The target is a Bacteroidota protein of the glyoxalase/bleomycin resistance protein/dioxygenase superfamily, or possibly one domain of it. The site consists mostly of strands and nearby loops, and the binder is a nanobody.

Target sequence: MTFRYARHTTDLKRIEKFYTEIVGLQKLGSFEAHEEYDGIFLGIPGLDWHLEFTVSPEKPHSKFDEDDILVFYKDSPAELASMRSIIERHHIPFETPKNPYWSRYGLMISDPDGYKIMFALKHQS

Starting nanobody: QVQLQESGGGLVQAGGSLRLSCAASGTSVSEINMGWYRQAPGKEREFVAAITSDGIKIYADSVKGRFTISRDNAKNTVYLQMNSLKPEDTAVYYCAVAKDYASIFHNAAYWGQGTQVTVSS

Computed backbone of the complex, before any changes:
Amino acid sequence: MTFRYARHTTDLKRIEKFYTEIVGLQKLGSFEAHEEYDGIFLGIPGLDWHLEFTVSPEKPHSKFDEDDILVFYKDSPAELASMRSIIERHHIPFETPKNPYWSRYGLMISDPDGYKIMFALKHQS
Amino acid sequence: QVQLQESGGGLVQAGGSLRLSCAASGTSVSEINMGWYRQAPGKEREFVAAITSDGIKIYADSVKGRFTISRDNAKNTVYLQMNSLKPEDTAVYYCAVAKDYASIFHNAAYWGQGTQVTVSS
């Protein structure tokens, strides 16, 4: 099964910088001027999923709920600790999840558009 | 049975141009996603450009602005126009089918045999 998450945004360079420098994704490709849309694809080569962000002349109209979360699982406590260090080095504030389920499982931040991003351990015991 | 055949490779000086062709049989290029990929000696194969069935043209950053993908449905052929070539573009170039939109960046199928592009300084 393959997966694609597509979202409208206002600034592709700002989104790209966040998801590559903080989240650790790679820019897989981009397109320009397809029916007035520009877009970028962010992911990890070899995995069956990616994020897609687009801009158009019209601004995004979507609203998000504080419980709308993208979760990136890390394989080890060491990888999660490395993620914490990256986030702190970039001076990005950690946030408290609204759903208390998430408060004990990882790190929450907002992306440049205010959407919630969670980094959590893949295996919890 | 889907078969793809690349052609148009060769030796070219830096700053020059080449046009690669990918002739398809056993499927219609208008109904599938088609991609160009390249592999330099000692490196993993990497995505270059793709054209989706609905006509979206997608490029890797390393080639954006220099390469153009296109499709000729009547000839059942996809093209890669390569301008402003650099020594870093030296590789074997492959075309392939991406079964779905997400597969464009890796899990492509029905690989052609490849065509060598060599860019001299």

Numbering is sequential along each chain and follows no antibody scheme. All structures are computed, so every effect on binding is a prediction rather than a measurement.

## Design 1

The starting nanobody takes G to L at position 55, where glycine grazes target H34. With this substitution, it is predicted to bind as before. Leucine also only grazes H34, and the start remains the running best.

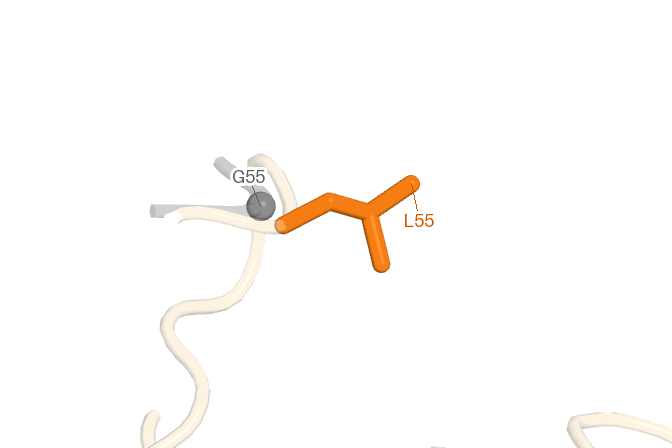
G to L at position 55, with the old residue gray and the new orange; target residues, blue elsewhere, are too distant to appear. Each close-up shows one of several predicted models, with close polar atoms joined by dashes; some don't hold up in repeat predictions, and the text doesn't count them.

## Design 2

The substitutions are I to L at position 56, Y to D at 59, D to I at 100 and H to Y at 106. The originals touch, respectively, target F31/H34, S30, T2 and the G46–D48 loop. Predicted engagement likely remains steady. Binder Y106 adds a hydrogen bond to the target's W49 backbone, but binder D59 sits near like-charged target E32, so gains and losses may cancel.

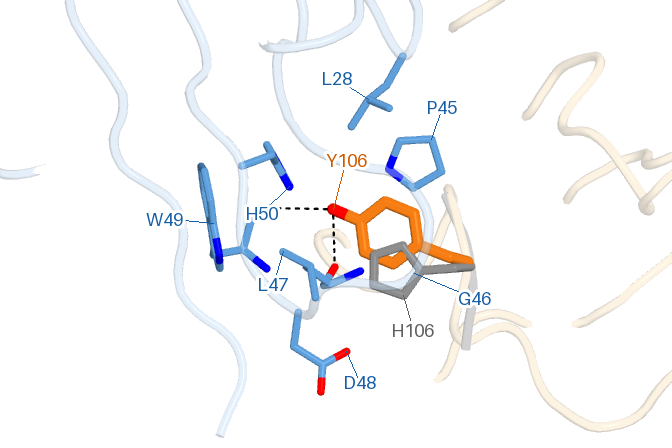
H to Y at position 106, beside target G46 through W49.

## Design 3

This design combines K to Q at position 57, I to Y at 58, H to Q at 106 and N to H at 107. Binder K57 skims target S30/F31, I58 rests on target G29/F41, and H106 and N107 hydrogen-bond to target D48. Predicted binding strongly favors the running best. No reliable pose emerges, leaving the cause unresolved.

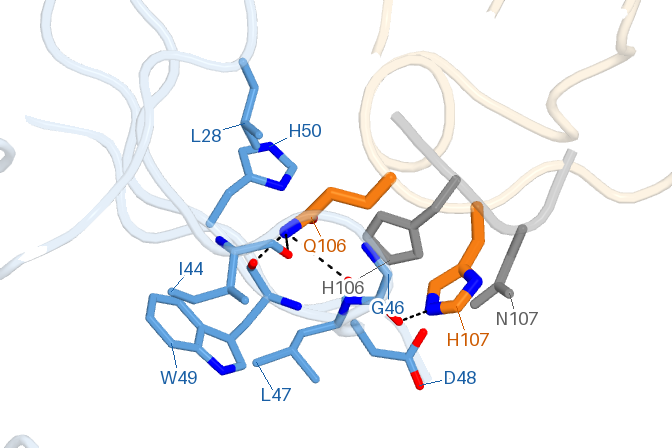
H to Q at position 106 and N to H at 107, near target G46 through D48.

## Design 4

Here I goes to F at position 58, D to N at 100, Y to S at 101 and N to K at 107. The originals contact target G29/F41, T2, R4/F41 and D48, respectively. Modeled binding is greatly impaired. The binder's placement is uncertain, and no single substitution can be blamed.

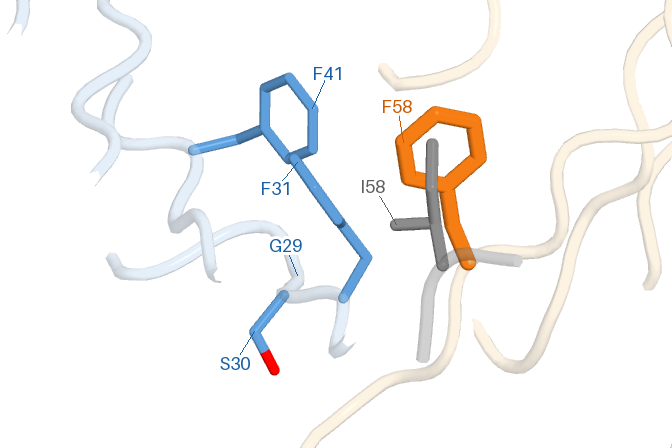
I to F at position 58, near target G29 and F41.

## Design 5

The changes are D to S at position 54, I to Y at 56, I to G at 58 and Y to H at 101. Binder D54 brushes target H34, while the others cover target F31/H34, G29/F41 and R4/F41. Once these are made, the binder is expected to bind far more loosely. Lost packing around target F41 may contribute, but there is no dependable pose to check.

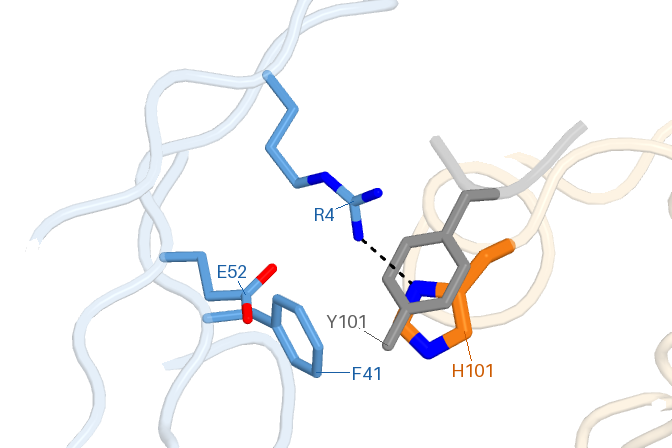
Y to H at position 101, near target R4, F41 and E52.

## Design 6

This design carries D to N at position 54, Y to N at 59, A to P at 102 and F to Y at 105. The originals lie by target H34, S30, T2 and L28/F41/H50, respectively. Predicted engagement likely fades sharply. Without a trustworthy pose, contacts cannot explain why.

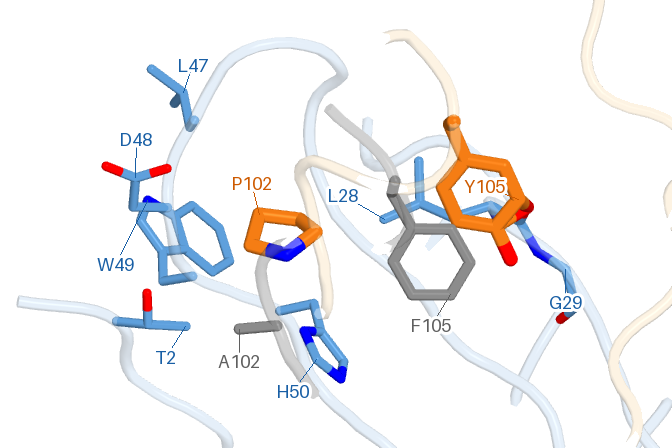
A to P at position 102 and F to Y at 105, near target T2, L28 and H50.

## Design 7

H to G at position 106 removes a side chain that lies against target G46/L47 and hydrogen-bonds to D48 and the L47 backbone. Against the running best, the variant has a large predicted binding advantage and takes its place.

Glycine itself hardly meets the target. However, binder F105 gains a backbone hydrogen bond with target G46, and binder N107 gains packing and a backbone hydrogen bond with target D48. A small, flexible residue probably lets CDR3 settle closer to the target loop. A side chain with good contacts of its own can still hinder its neighbors.

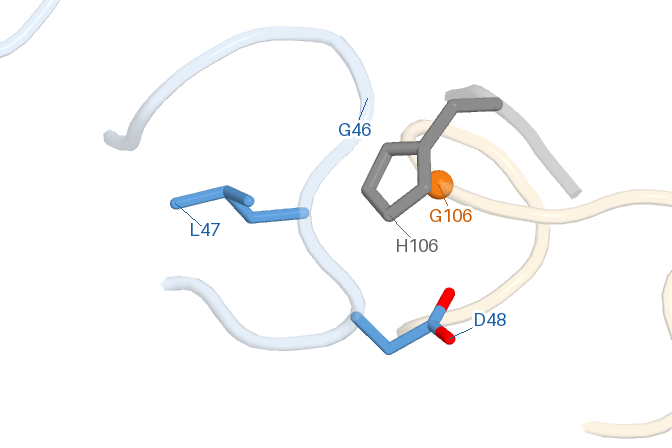
H to G at position 106, beside target G46, L47 and D48.

## Design 8

I to L at position 56 reshapes a side chain resting on target F31 and H34. Modeled binding is unaltered. Leucine keeps those contacts, suggesting that the exact branching matters little.

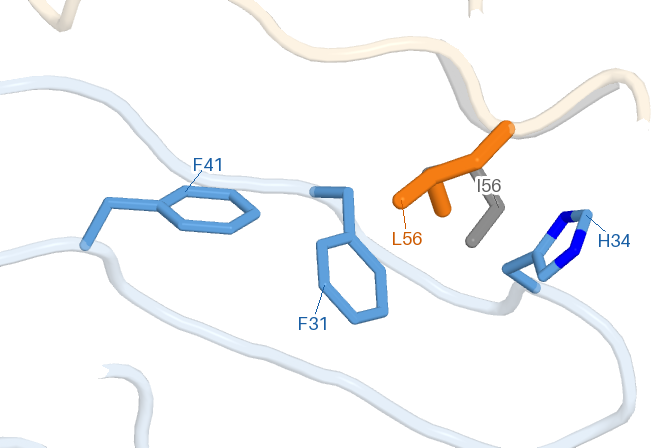
I to L at position 56, beside target F31 and H34.

## Design 9

F to L at position 105 replaces the ring seated against target L28, F41 and H50. With leucine in place, the binder is predicted to bind much more loosely. No reliable pose results. Since leucine is also hydrophobic, this patch probably needs phenylalanine's size or flat aromatic shape.

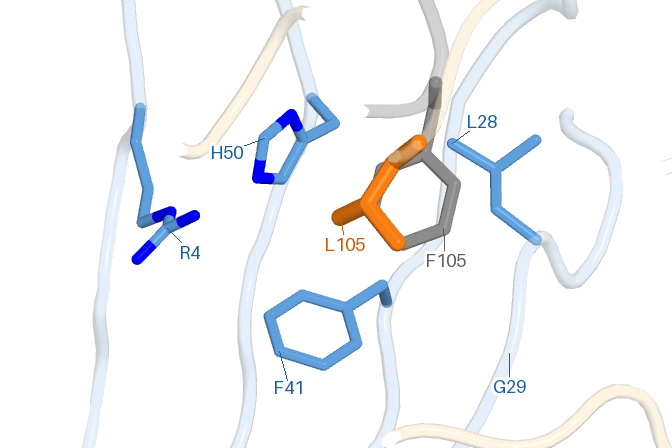
F to L at position 105, near target L28, F41 and H50.

## Design 10

S to Q at position 103 lengthens a residue in glancing contact with target T2 and D48. Predicted engagement likely intensifies, and this becomes the running best. Glutamine only brushes T2, but binder N107 gains a hydrogen bond to the target's G46 backbone, suggesting an indirect effect on loop shape.

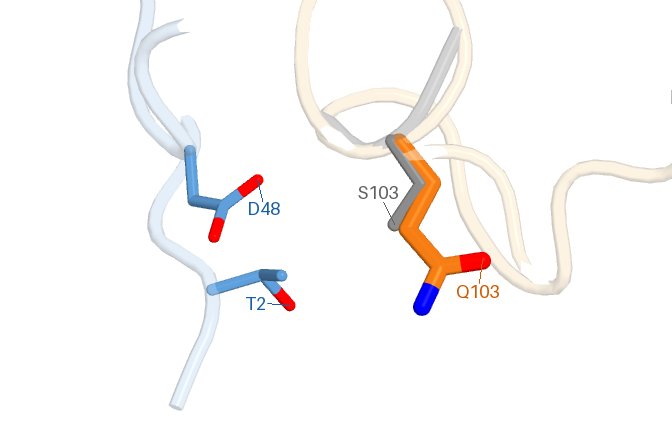
S to Q at position 103, near target T2 and D48.

## Design 11

The substitutions are D to E at position 100, F to A at 105, G to P at 106 and N to Y at 107. Binder D100 contacts target T2, F105 covers target L28/F41/H50, and the others face the target's G46–D48 loop. In predicted binding, the running best holds a large advantage. The variant cannot be placed confidently. Losing the ring may suffice, given design 9, but its effect is not isolated here.

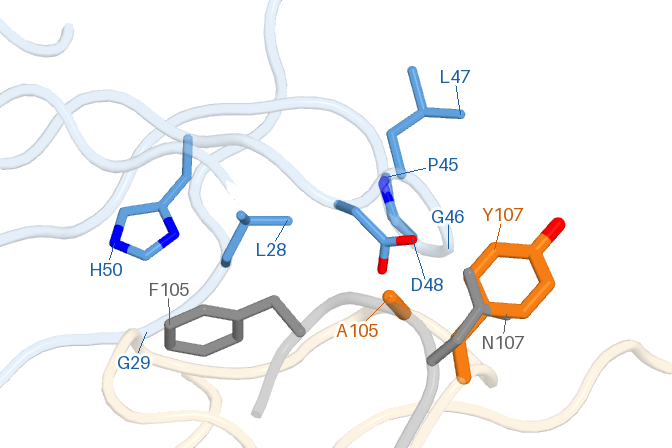
F to A at position 105 and N to Y at 107, overlaid on the earlier pose near target L28, D48 and H50.

## Design 12

This design combines I to V at position 32, I to M at 56, K to L at 57 and Y to M at 101. Binder I32 has no stable target contact, K57 skims target S30/F31, and I56 and Y101 press against target F31/H34 and R4/F41, respectively. Modeled binding improves, and all four carry forward.

Both methionines keep their predecessors' partners, and binder D54 gains a hydrogen bond to target H34. Binder K64 loses its hydrogen bond to target S30, and binder N107 its packing against target D48. Flexible methionines may fit these surfaces better, but no substitution earns individual credit.

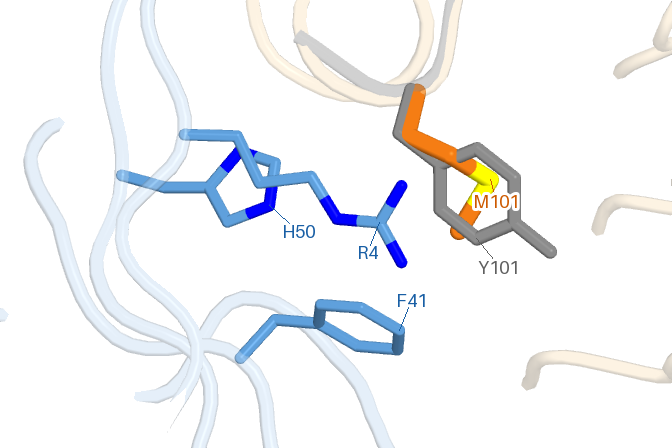
Y to M at position 101, near target R4, F41 and H50.

## Design 13

A to F at position 102 enlarges a residue resting on target T2. With this substitution, the binder is predicted to bind more loosely. The ring additionally reaches target F3, D48, W49 and H50, but binder D100 loses hold of target T2, and binder N107 loses its bond to target G46. The bulk probably displaces CDR3.

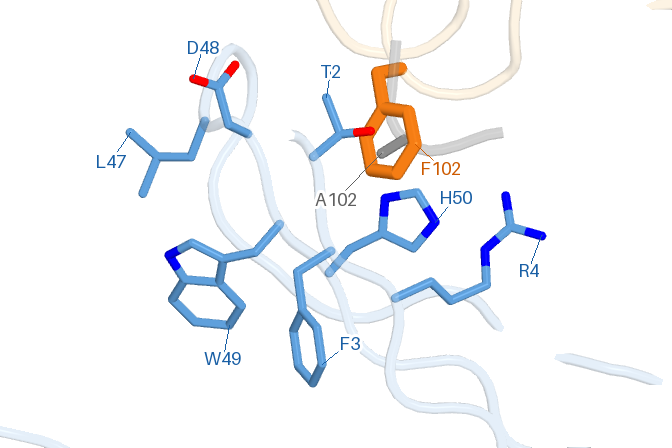
A to F at position 102, near target T2, F3 and D48 through H50.

## Design 14

I to V at position 58 trims a side chain lying on target G29 and F41. Predicted engagement likely holds steady. Valine keeps both partners, so the extra carbon appears dispensable.

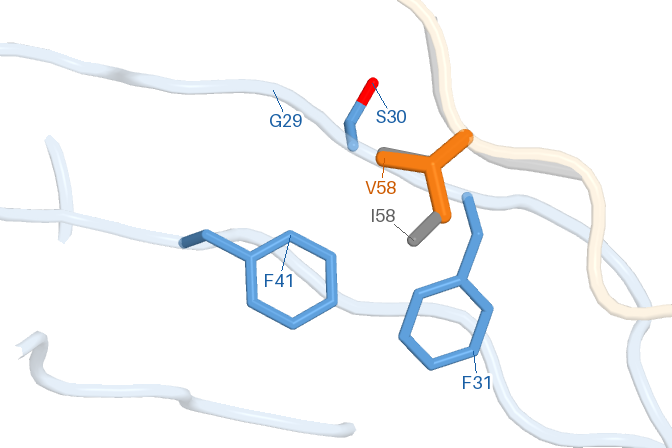
I to V at position 58, beside target G29 and F41.

## Design 15

Here M goes to R at position 56, M to E at 101, G to H at 106 and N to K at 107. The methionines cover target F31/H34 and R4/F41, while the others face target G46–D48. Predicted binding favors the running best by far.

Binder R56 and E101 form salt bridges with target E52 and R4, respectively, although R56 also nears the like-charged R4. Position 101 stops packing against target F41, binder K107 makes no lasting contact, and binder F105 loses its bond to target G46. The new charge pairs apparently cannot repay such losses.

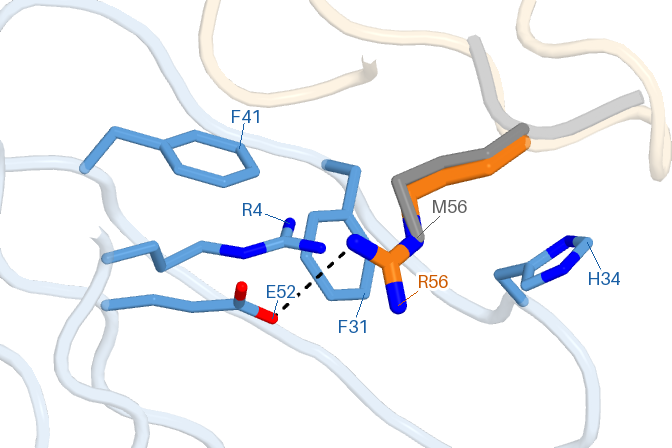
M to R at position 56, near target R4, F31, H34 and E52.

## Design 16

G to F at position 55 adds a ring where glycine grazes target H34. Modeled binding is unchanged, and the running best stands. Like leucine earlier, phenylalanine scarcely reaches H34, suggesting a peripheral position.

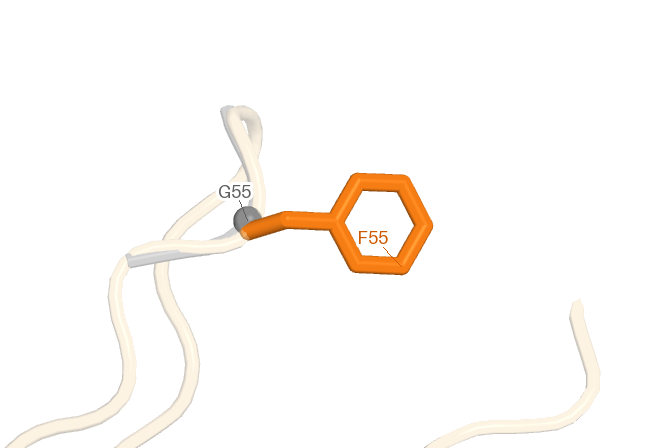
G to F at position 55, with no target residue near enough to draw.

## The overall best

Design 12 is the overall best, with far better predicted binding than the start. It carries I to V at position 32, I to M at 56, K to L at 57, Y to M at 101, S to Q at 103 and H to G at 106.

Final nanobody: QVQLQESGGGLVQAGGSLRLSCAASGTSVSEVNMGWYRQAPGKEREFVAAITSDGMLIYADSVKGRFTISRDNAKNTVYLQMNSLKPEDTAVYYCAVAKDMAQIFGNAAYWGQGTQVTVSS

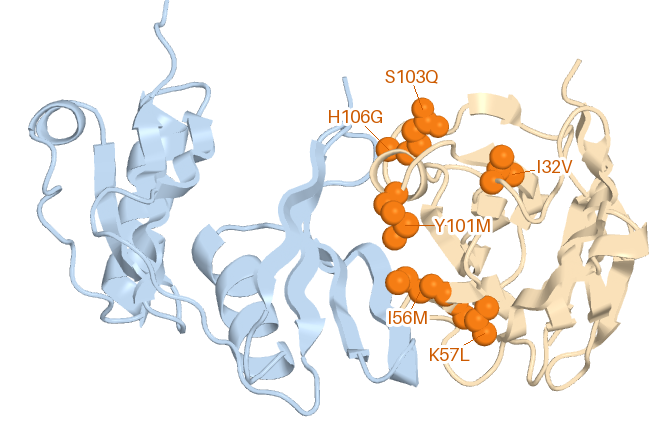
The final complex, with the target pale blue, the binder pale orange and substituted side chains as orange spheres.

The predictions favor hydrophobic cover over the target's strands: phenylalanine at binder position 105, isoleucine or valine at 58, and nonpolar side chains such as methionine at 56 and 101. Along the target's G46–D48 loop, they favor glycine at 106 and a hydrogen-bonding asparagine at 107, with glutamine at 103 and a small residue at 102. The best model also retains binder Y59's backbone bond to target S30 and the salt bridges from binder D61 and K64 to target K27 and E32, though neither framework residue is varied.

The predictions argue against removing the ring at 105, adding bulk at 102, or trading packing and loop hydrogen bonds for new charge pairs.